Mutating a nanobody against a Mesorhizobium DUF982 protein

The target is a DUF982 domain-containing protein from Mesorhizobium, possibly a single domain of it: MTDRKSFDSPVKLQVGGDKTLRTVKSVEGACEVLIDWPHARRGPFYQSAREVVEAAIAGTATPQQAREAFAALAAHAGVIVDE

The starting nanobody, numbered sequentially like the target, is: QVQLVESGGGLVQAGGSLRLSCAASGNIRSFYFMGWYRQTPGSQRELVATILRLPGSGAGNTNYVDSVKGRFTISGDNAKNTVYLQMSSLKPEDTAVYYCNLFQWDSSRGRYANYWGQGTQVTVSS

Co-folded model of the target and the binder:
């Protein structure tokens, strides 16, 4: 199951107060980050990304669509790490 | 370059309706967020509604802040890179400058970029 939900390129972001680097390679990995997303920062952009990630789990969106929505959320939140 | 052109603002009585339009032109990607923000004097610009465009059908979505849910509807015409904000049941507290926003990947800089329109005034009188 996890191989079919892999991203074509990883999303790197800094999480937590110590800004630990997280490399997210899959829809499941994105879901794990979203579960821990701060409640105070769950506005419309978060909701949009979560819906696409959930659609990818359900097979109604592609892993690459989920990757793009997740990366955009991370960038919008200012936590994405550029390569 | 990306350019955003808003229209449709104006003066309306409480309980009334307005429809805002925003046309995007230039280097528009197949994946982007578009949306509407609003700002009153002395406050930060606040997100009102978003619409997500994904390549392919069936996976895009819309989302709203709680204060406008059930009253505002964002929609889009992907062929024209245009989004609309249908505002109904308007209240005096909706008075603001409304700005169109586009948020998409900029591959030349390796980062996401925001683009903004010039803003359109919406005034709701009691």
């Amino acid at each position: 199951m996890t191989d079919r939900k892999s991203f074509d390129s990883p999303v790197k972001l800094q999480v937590g107060g110590d800004k630990t680097l997280r490399t997210v390679k899959s829809v499941e990995g994105a879901c794990e980050v979203l579960i821990d997303w701060p409640h105070a920062r769950r506005g419309p952009f978060y909701q949009s990304a979560r819906e696409v990630v959930e659609a990818a789990i359900a097979g109604t969106a592609t892993p690459q669509q989920a990757r793009e929505a997740f990366a955009a959320l991370a960038a919008h939140a200012g936590v994405i790490v550029d390569e | 370059q990306v350019q955003l052109v808003e229209s449709g603002g104006g003066l309306v009585q409480a309980g009334g309706s307005l429809r805002l339009s925003c046309a995007a032109s230039g280097n528009i990607r197949s994946f982007y967020f578009m949306g509407w923000y609003r700002q009153t004097p002395g406050s930060q610009r606040e997100l009102v509604a978003t619409i997500l465009r994904l390549p392919g059908s069936g996976a895009g979505n819309t989302n709203y802040v709680d204060s406008v849910k059930g009253r505002f509807t964002i929609s889009g015409d992907n062929a024209k890179n245009t989004v609309y904000l249908q505002m109904s049941s308007l209240k005096p507290e909706d008075t603001a400058v409304y700005y169109c926003n586009l948020f998409q990947w900029d591959s030349s800089r390796g980062r996401y970029a925001n683009y903004w329109g010039q803003g359109t005034q919406v005034t709701v009188s009691s």

Every structure and binding effect described here is computed, and none is measured.

Can I order T50R/L54V/F103T/Y112W without worrying about losing binding? No, predicted binding drops. In the starting design, our baseline, binder T50 rests on target P44, L54 on target V52 and Q65, and the CDR3 aromatics F103 and Y112 on the helical surface around target A72 and A75. The variant docks differently. Its R50 forms salt bridges with target E32 and D36, V54 meets target I57, and T103 and W112 meet target I35. The new contacts apparently do not make up for the old.

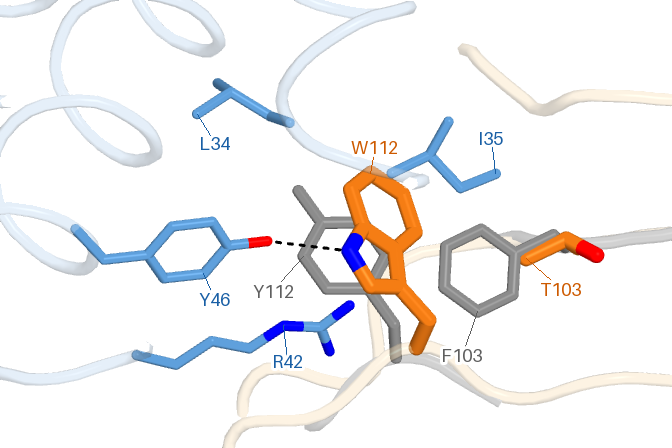
Y112W and F103T near target L34, I35, R42 and Y46, with the old binder laid onto the new pose, old side chains gray, new ones orange and target residues blue. In every panel, a dashed line is a polar contact in that particular model; the text counts only contacts that most of the models share.

Gain, loss or no change from F33W/L52N/A59L? A large predicted loss, with no reliable pose. In the baseline, CDR1's F33 lies against target F45, S48 and A72, CDR2's L52 grazes target S48, V52 and A69, and binder A59 makes no lasting contact. Tryptophan may crowd this largely nonpolar patch, and asparagine may suit it poorly.

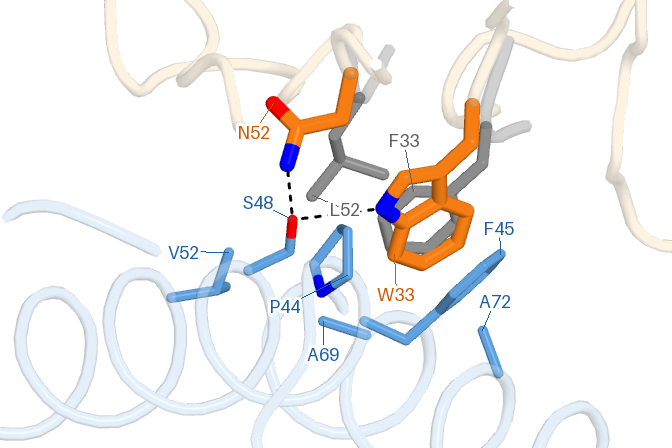
F33W and L52N beside target F45, S48, V52, A69 and A72.

Should I prioritize F31W/L54H when choosing which binders to make? No, predicted binding falls sharply. Baseline F31, in CDR1, covers target E68, A69 and A72, while CDR2's L54 leans on target V52 and Q65. The variant cannot be placed with confidence, perhaps because of tryptophan's bulk or histidine's polarity.

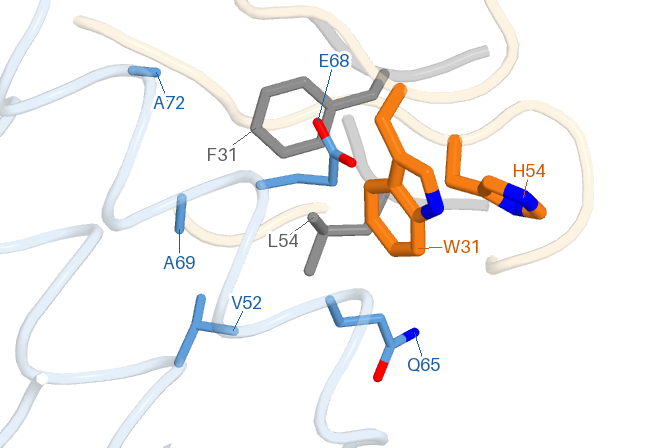
F31W and L54H with target V52, Q65, E68, A69 and A72.

Does the P55L/F103Y variant bind the target more tightly than the baseline does? No, it is predicted to bind far less tightly, and its position is uncertain. In the baseline, CDR2's P55 hydrogen-bonds through its backbone to target Q65, and F103 sits among target F45, A72, A75 and H76. A tyrosine hydroxyl may not fit there, and replacing proline could loosen the loop.

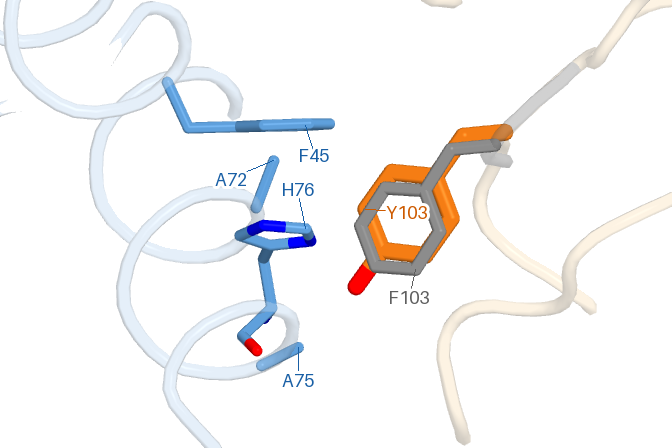
F103Y among target F45, A72, A75 and H76.

Is L52Y/Y112W safe to order without losing binding? Yes, predicted binding holds about steady. Binder W112 keeps tyrosine's packing on target A71, A72 and A75 but loses its hydrogen bond to target E68. Binder Y52 presses on target S48 and V52 and hydrogen-bonds to target E51, while framework N61 loses its bonds to S48 and E51. This looks like an even trade, and the baseline stays.

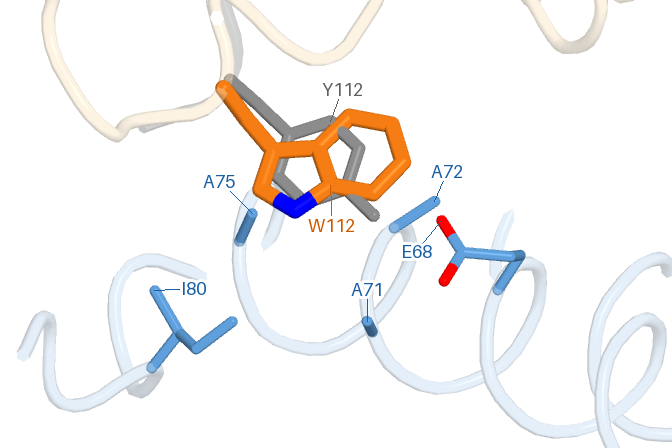
Y112W against target E68, A71, A72, A75 and I80.

Gain, loss or no change from F31L/G110N/R111A? A large predicted loss. Binder L31 still reaches target E68, but lacks phenylalanine's packing on target A69 and A72. In CDR3, position 110 only brushes target D82 before and after, and 111 makes no steady contact either way. The missing ring is a plausible cause, though the CDR3 mutations could also matter.

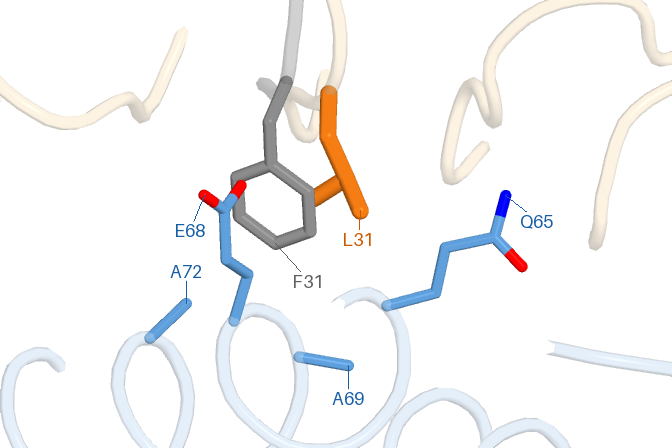
F31L near target Q65, E68, A69 and A72.

Does L52F/F103H deserve priority? No, predicted binding falls steeply, and no convincing complex forms. Histidine puts a smaller, polar ring where binder F103 meets target F45, A72, A75 and H76. Since binder position 52 has already accepted a tyrosine, suspicion leans toward H103.

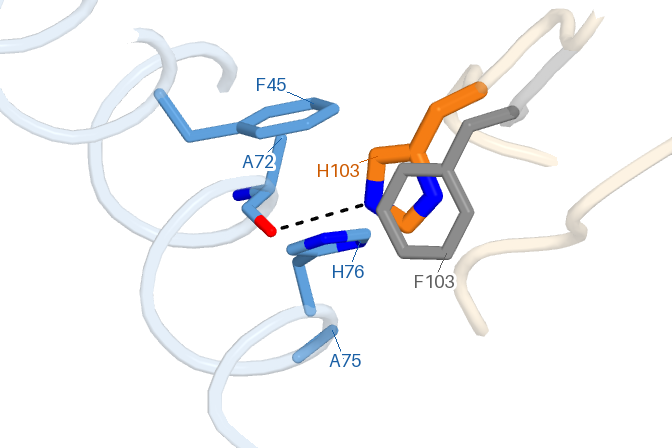
F103H with target F45, A72, A75 and H76.

Does F31W/P55L/Y112I bind more tightly than the baseline? No, far less tightly in the prediction, which finds no dependable pose. Besides repeating mutations from earlier losses, it removes the binder ring that covers target A71, A72 and A75 and the hydroxyl that bonds to target E68. Branched isoleucine may cover those small alanines less well.

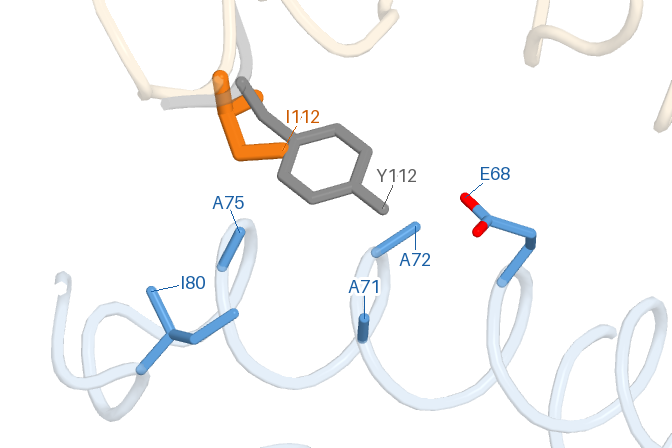
Y112I near target E68, A71, A72, A75 and I80, with the variant laid onto the baseline pose.

Can I order T50D/L54F/G110R without risking binding? No, binding is expected to drop heavily, and the docking is unresolved. Aspartate brings a charge where CDR2's T50 touches nonpolar target P44, and phenylalanine adds bulk where binder L54 meets target V52 and Q65. Either could be costly, while binder G110 had only a faint contact to lose.

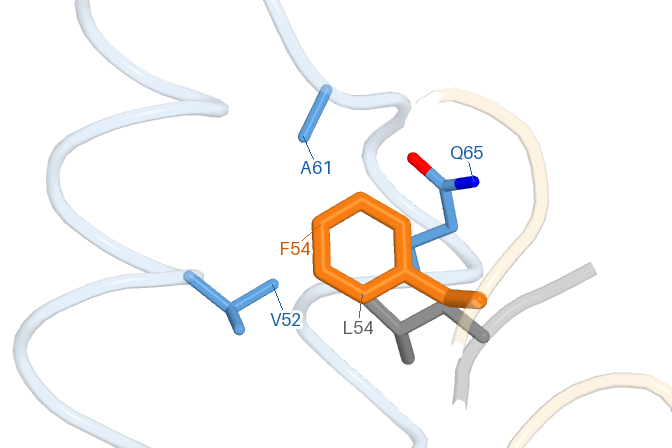
L54F beside target V52, A61 and Q65.

Gain, loss or no change from F31I/P55Q/F103Y? A large predicted loss, without a trustworthy pose. Both binder phenylalanines that touch target A72 are altered, one losing its ring and the other gaining a hydroxyl, and the proline by target Q65 goes too. Their separate effects cannot be untangled.

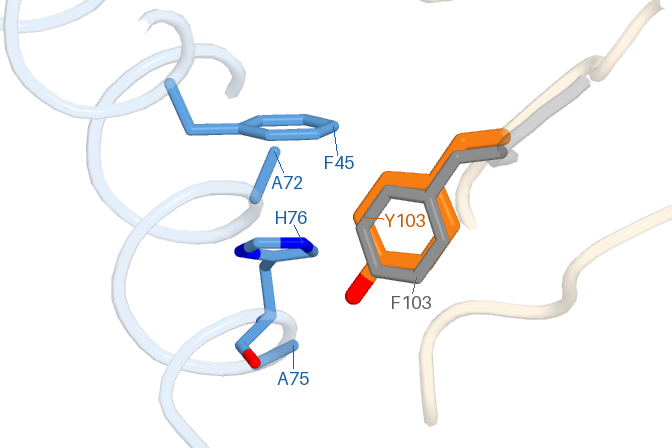
F103Y facing target F45, A72, A75 and H76.

Should F103L/R111Y go high on my list? No, predicted binding falls a long way, and the binder finds no settled position. Binder R111 has no regular target partner, which points toward F103L. Leucine is hydrophobic too, so spanning target F45, A72, A75 and H76 may also take a flat ring.

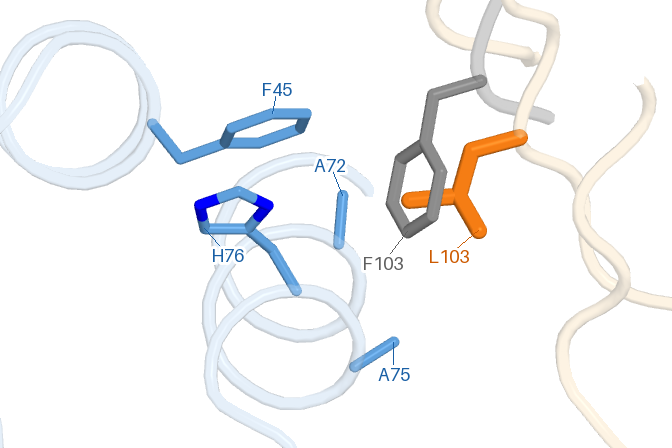
F103L among target F45, A72, A75 and H76.

Is F103S/G110Q/Y112R a tighter binder than the baseline? No, it is predicted to be much weaker, with no credible pose. Both CDR3 rings over target A72 and A75 give way to polar side chains. Arginine could in principle pair with target E68, but probably cannot replace that nonpolar cover.

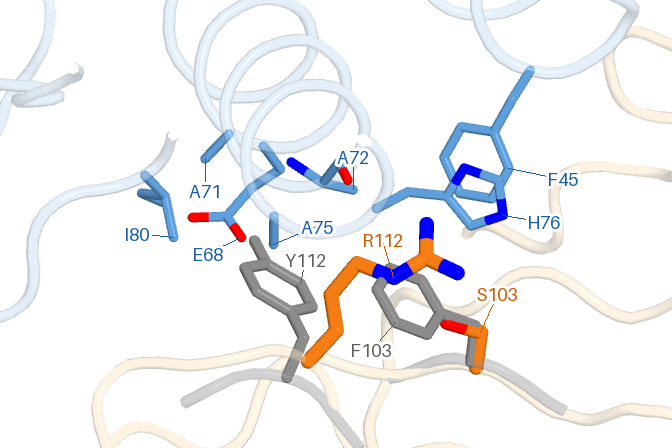
Y112R and F103S near target F45, E68, A72, A75 and H76, with the variant laid onto the baseline pose.

Can I order S57L/G58D without worrying about losing binding? Yes, predicted binding improves, and this becomes the baseline. Neither CDR2 position had a steady contact. Now L57 just grazes target Q65, D58 still has no partner, and framework V65 loses its packing on target P44. These contacts do not explain the gain, though replacing a flexible glycine might steady the loop.

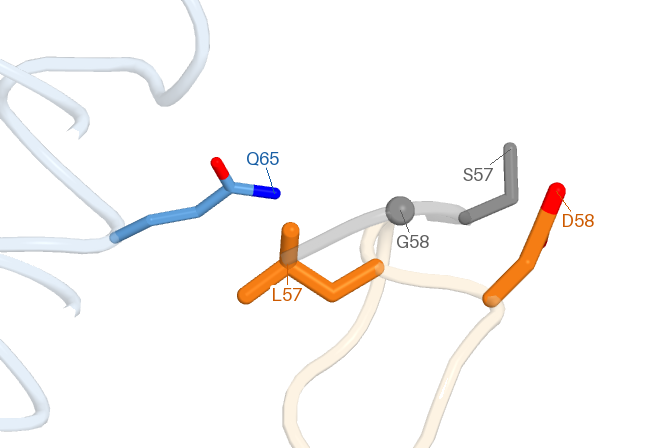
S57L and G58D near target Q65.

Gain, loss or no change from L54V/P55L? A large predicted loss. The shorter binder V54 still touches target Q65 but no longer reaches target V52, and binder F31 slips off target A72. Binder L55 keeps the backbone hydrogen bond to target Q65, so lost nonpolar packing seems the likelier cause.

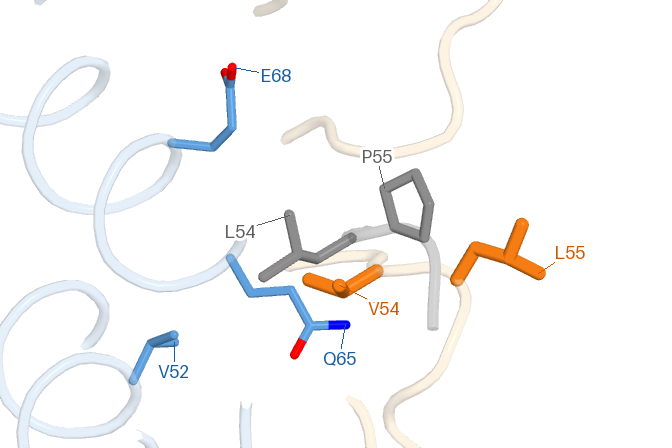
L54V and P55L with target V52, Q65 and E68.

Should I prioritize Y32R/T50I/G110R? Yes, predicted binding rises, and all three mutations join the baseline. Threonine at binder position 50 touched only target P44, whereas the more hydrophobic isoleucine also packs on target F45. CDR1's R32, like the tyrosine before it, has no steady contact, and binder R110 lightly touches acidic target E83. Binder Y112 bonds to target E68, while F33 leaves target S48. The added packing is an appealing explanation, but is not tested alone.

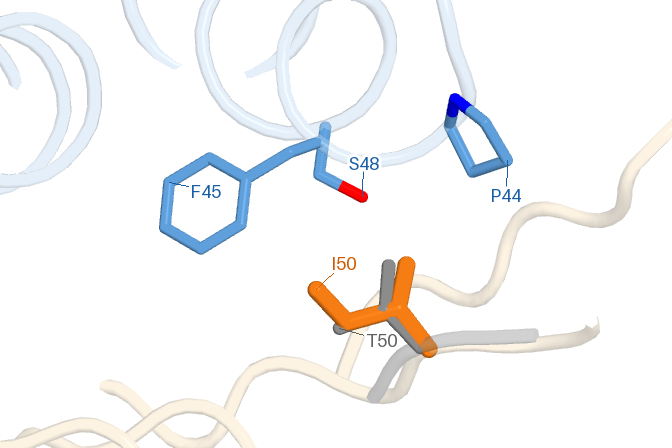
T50I against target P44, F45 and S48.

Does F33I/R53P/P55S/W105Y bind more tightly than this baseline? Yes, it is predicted to, and all four mutations carry forward. Binder I33 keeps target F45 but gives up target A72. In CDR2, P53 makes no steady contact, and the backbone bond to target Q65 passes from position 55 to L54, while L52 settles onto target S48 and A69. CDR3's Y105 only skims target E83. There are losses too: binder F31 leaves target A69 and A72, and framework Y37 loses a hydrogen bond to target H76. A better-seated CDR2 may outweigh them.

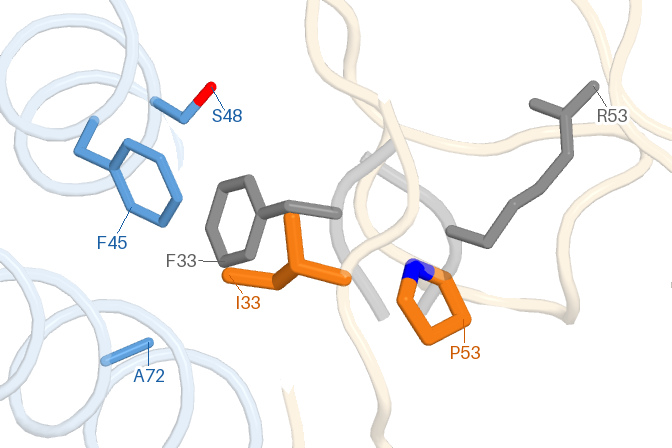
F33I and R53P near target F45, S48 and A72.

Can I safely order I33W/F103D/R111Y/Y112W? No, predicted binding drops drastically, leaving no clear pose. Tryptophan adds bulk where binder I33 meets target F45, and aspartate puts a charge into F103's mostly nonpolar site. Either seems a likelier cause than replacing binder R111, which only brushes target D82, or Y112, now on target A71, A75 and I80, where tryptophan was tolerated earlier.

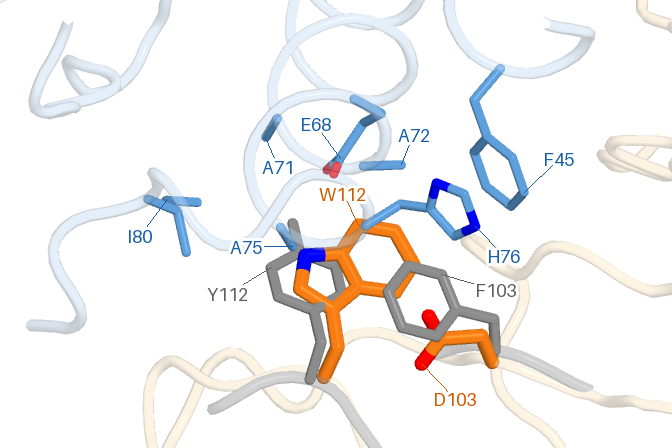
Y112W and F103D near target F45, A72, A75, H76 and I80, with the variant laid onto the baseline pose.

Gain, loss or no change from F31N/F103S? A large predicted loss. Binder N31 hardly reaches target E68, where phenylalanine packed, and S103 keeps none of the ring's contacts with target F45, A72, A75 and H76. Binder Y112 also leaves target A71. Small polar side chains seem unable to fill these sites.

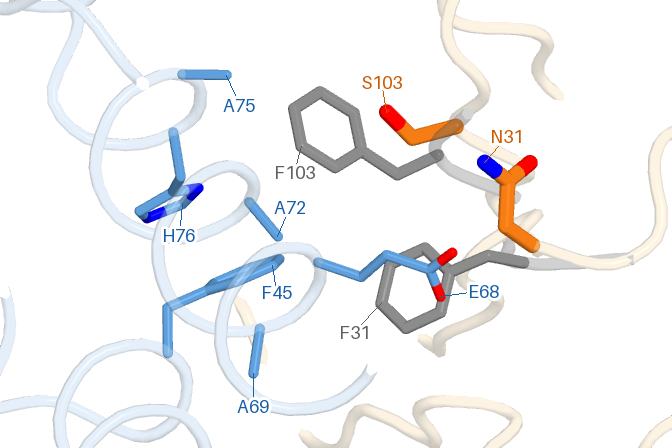
F103S and F31N with target F45, E68, A69, A72, A75 and H76.

Should I prioritize F31L/F103Y? No, predicted binding falls sharply. Binder L31 keeps the contact with target E68, and Y103 stays on target A72 and A75 but loses target F45 and H76. Binder Y112 gains a hydrogen bond to target E68, which does not rescue the variant. The added hydroxyl may push the ring at 103 out of place, though L31 could share the blame.

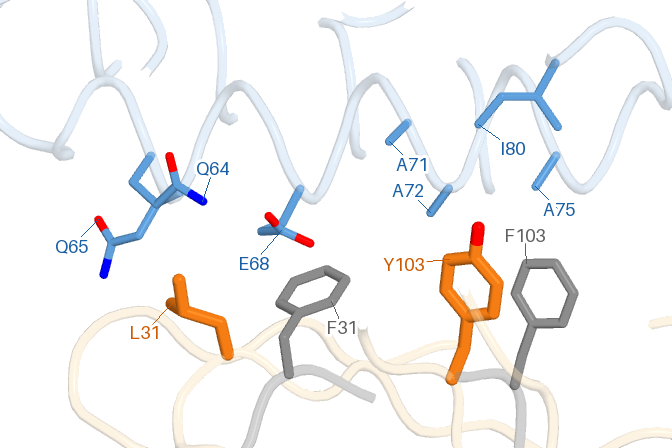
F103Y and F31L near target Q65, E68, A71, A72, A75 and I80.

The best design overall carries Y32R/F33I/T50I/R53P/P55S/S57L/G58D/W105Y/G110R. It is predicted to bind far better than the start, with a confidently modelled interface: QVQLVESGGGLVQAGGSLRLSCAASGNIRSFRIMGWYRQTPGSQRELVAIILPLSGLDAGNTNYVDSVKGRFTISGDNAKNTVYLQMSSLKPEDTAVYYCNLFQYDSSRRRYANYWGQGTQVTVSS

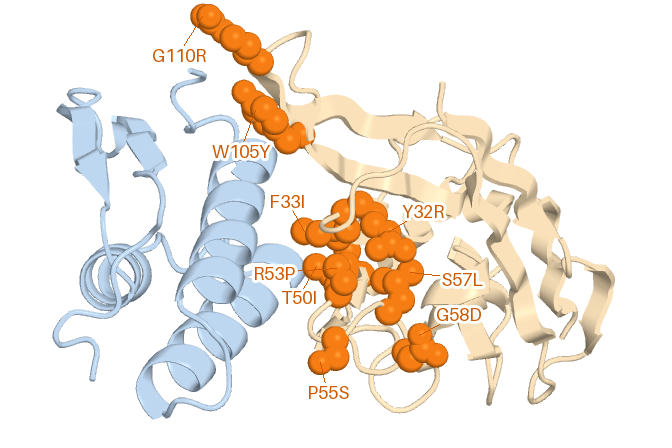
The whole final complex, with the target pale blue, the binder pale orange and side chains that differ from the start as orange spheres.

What does this target want from a binder? The predictions favor nonpolar cover for its helices. On the binder, that means F103 against target F45, A72, A75 and H76, F31 against target E68, and L54 against target V52. Every variant replacing one of these fares worse, though always with other mutations present. Binder 112 suits a large aromatic over target A71, A75 and I80, and L47, I33 and I50 supply aliphatic packing around target P44 and F45. Binder L52 packs on target S48 and A69. Polar contacts come from framework N61 and N63, which hydrogen-bond to target S48 and E51, and from the CDR2 backbone at target Q65.

The same predictions argue against charge at binder 50 or 103, tryptophan at 31 or 33, and leucine or glutamine at 55, where serine is accepted. They favor keeping the central contacts intact while adding modest hydrophobic packing and varying the loop residues around them.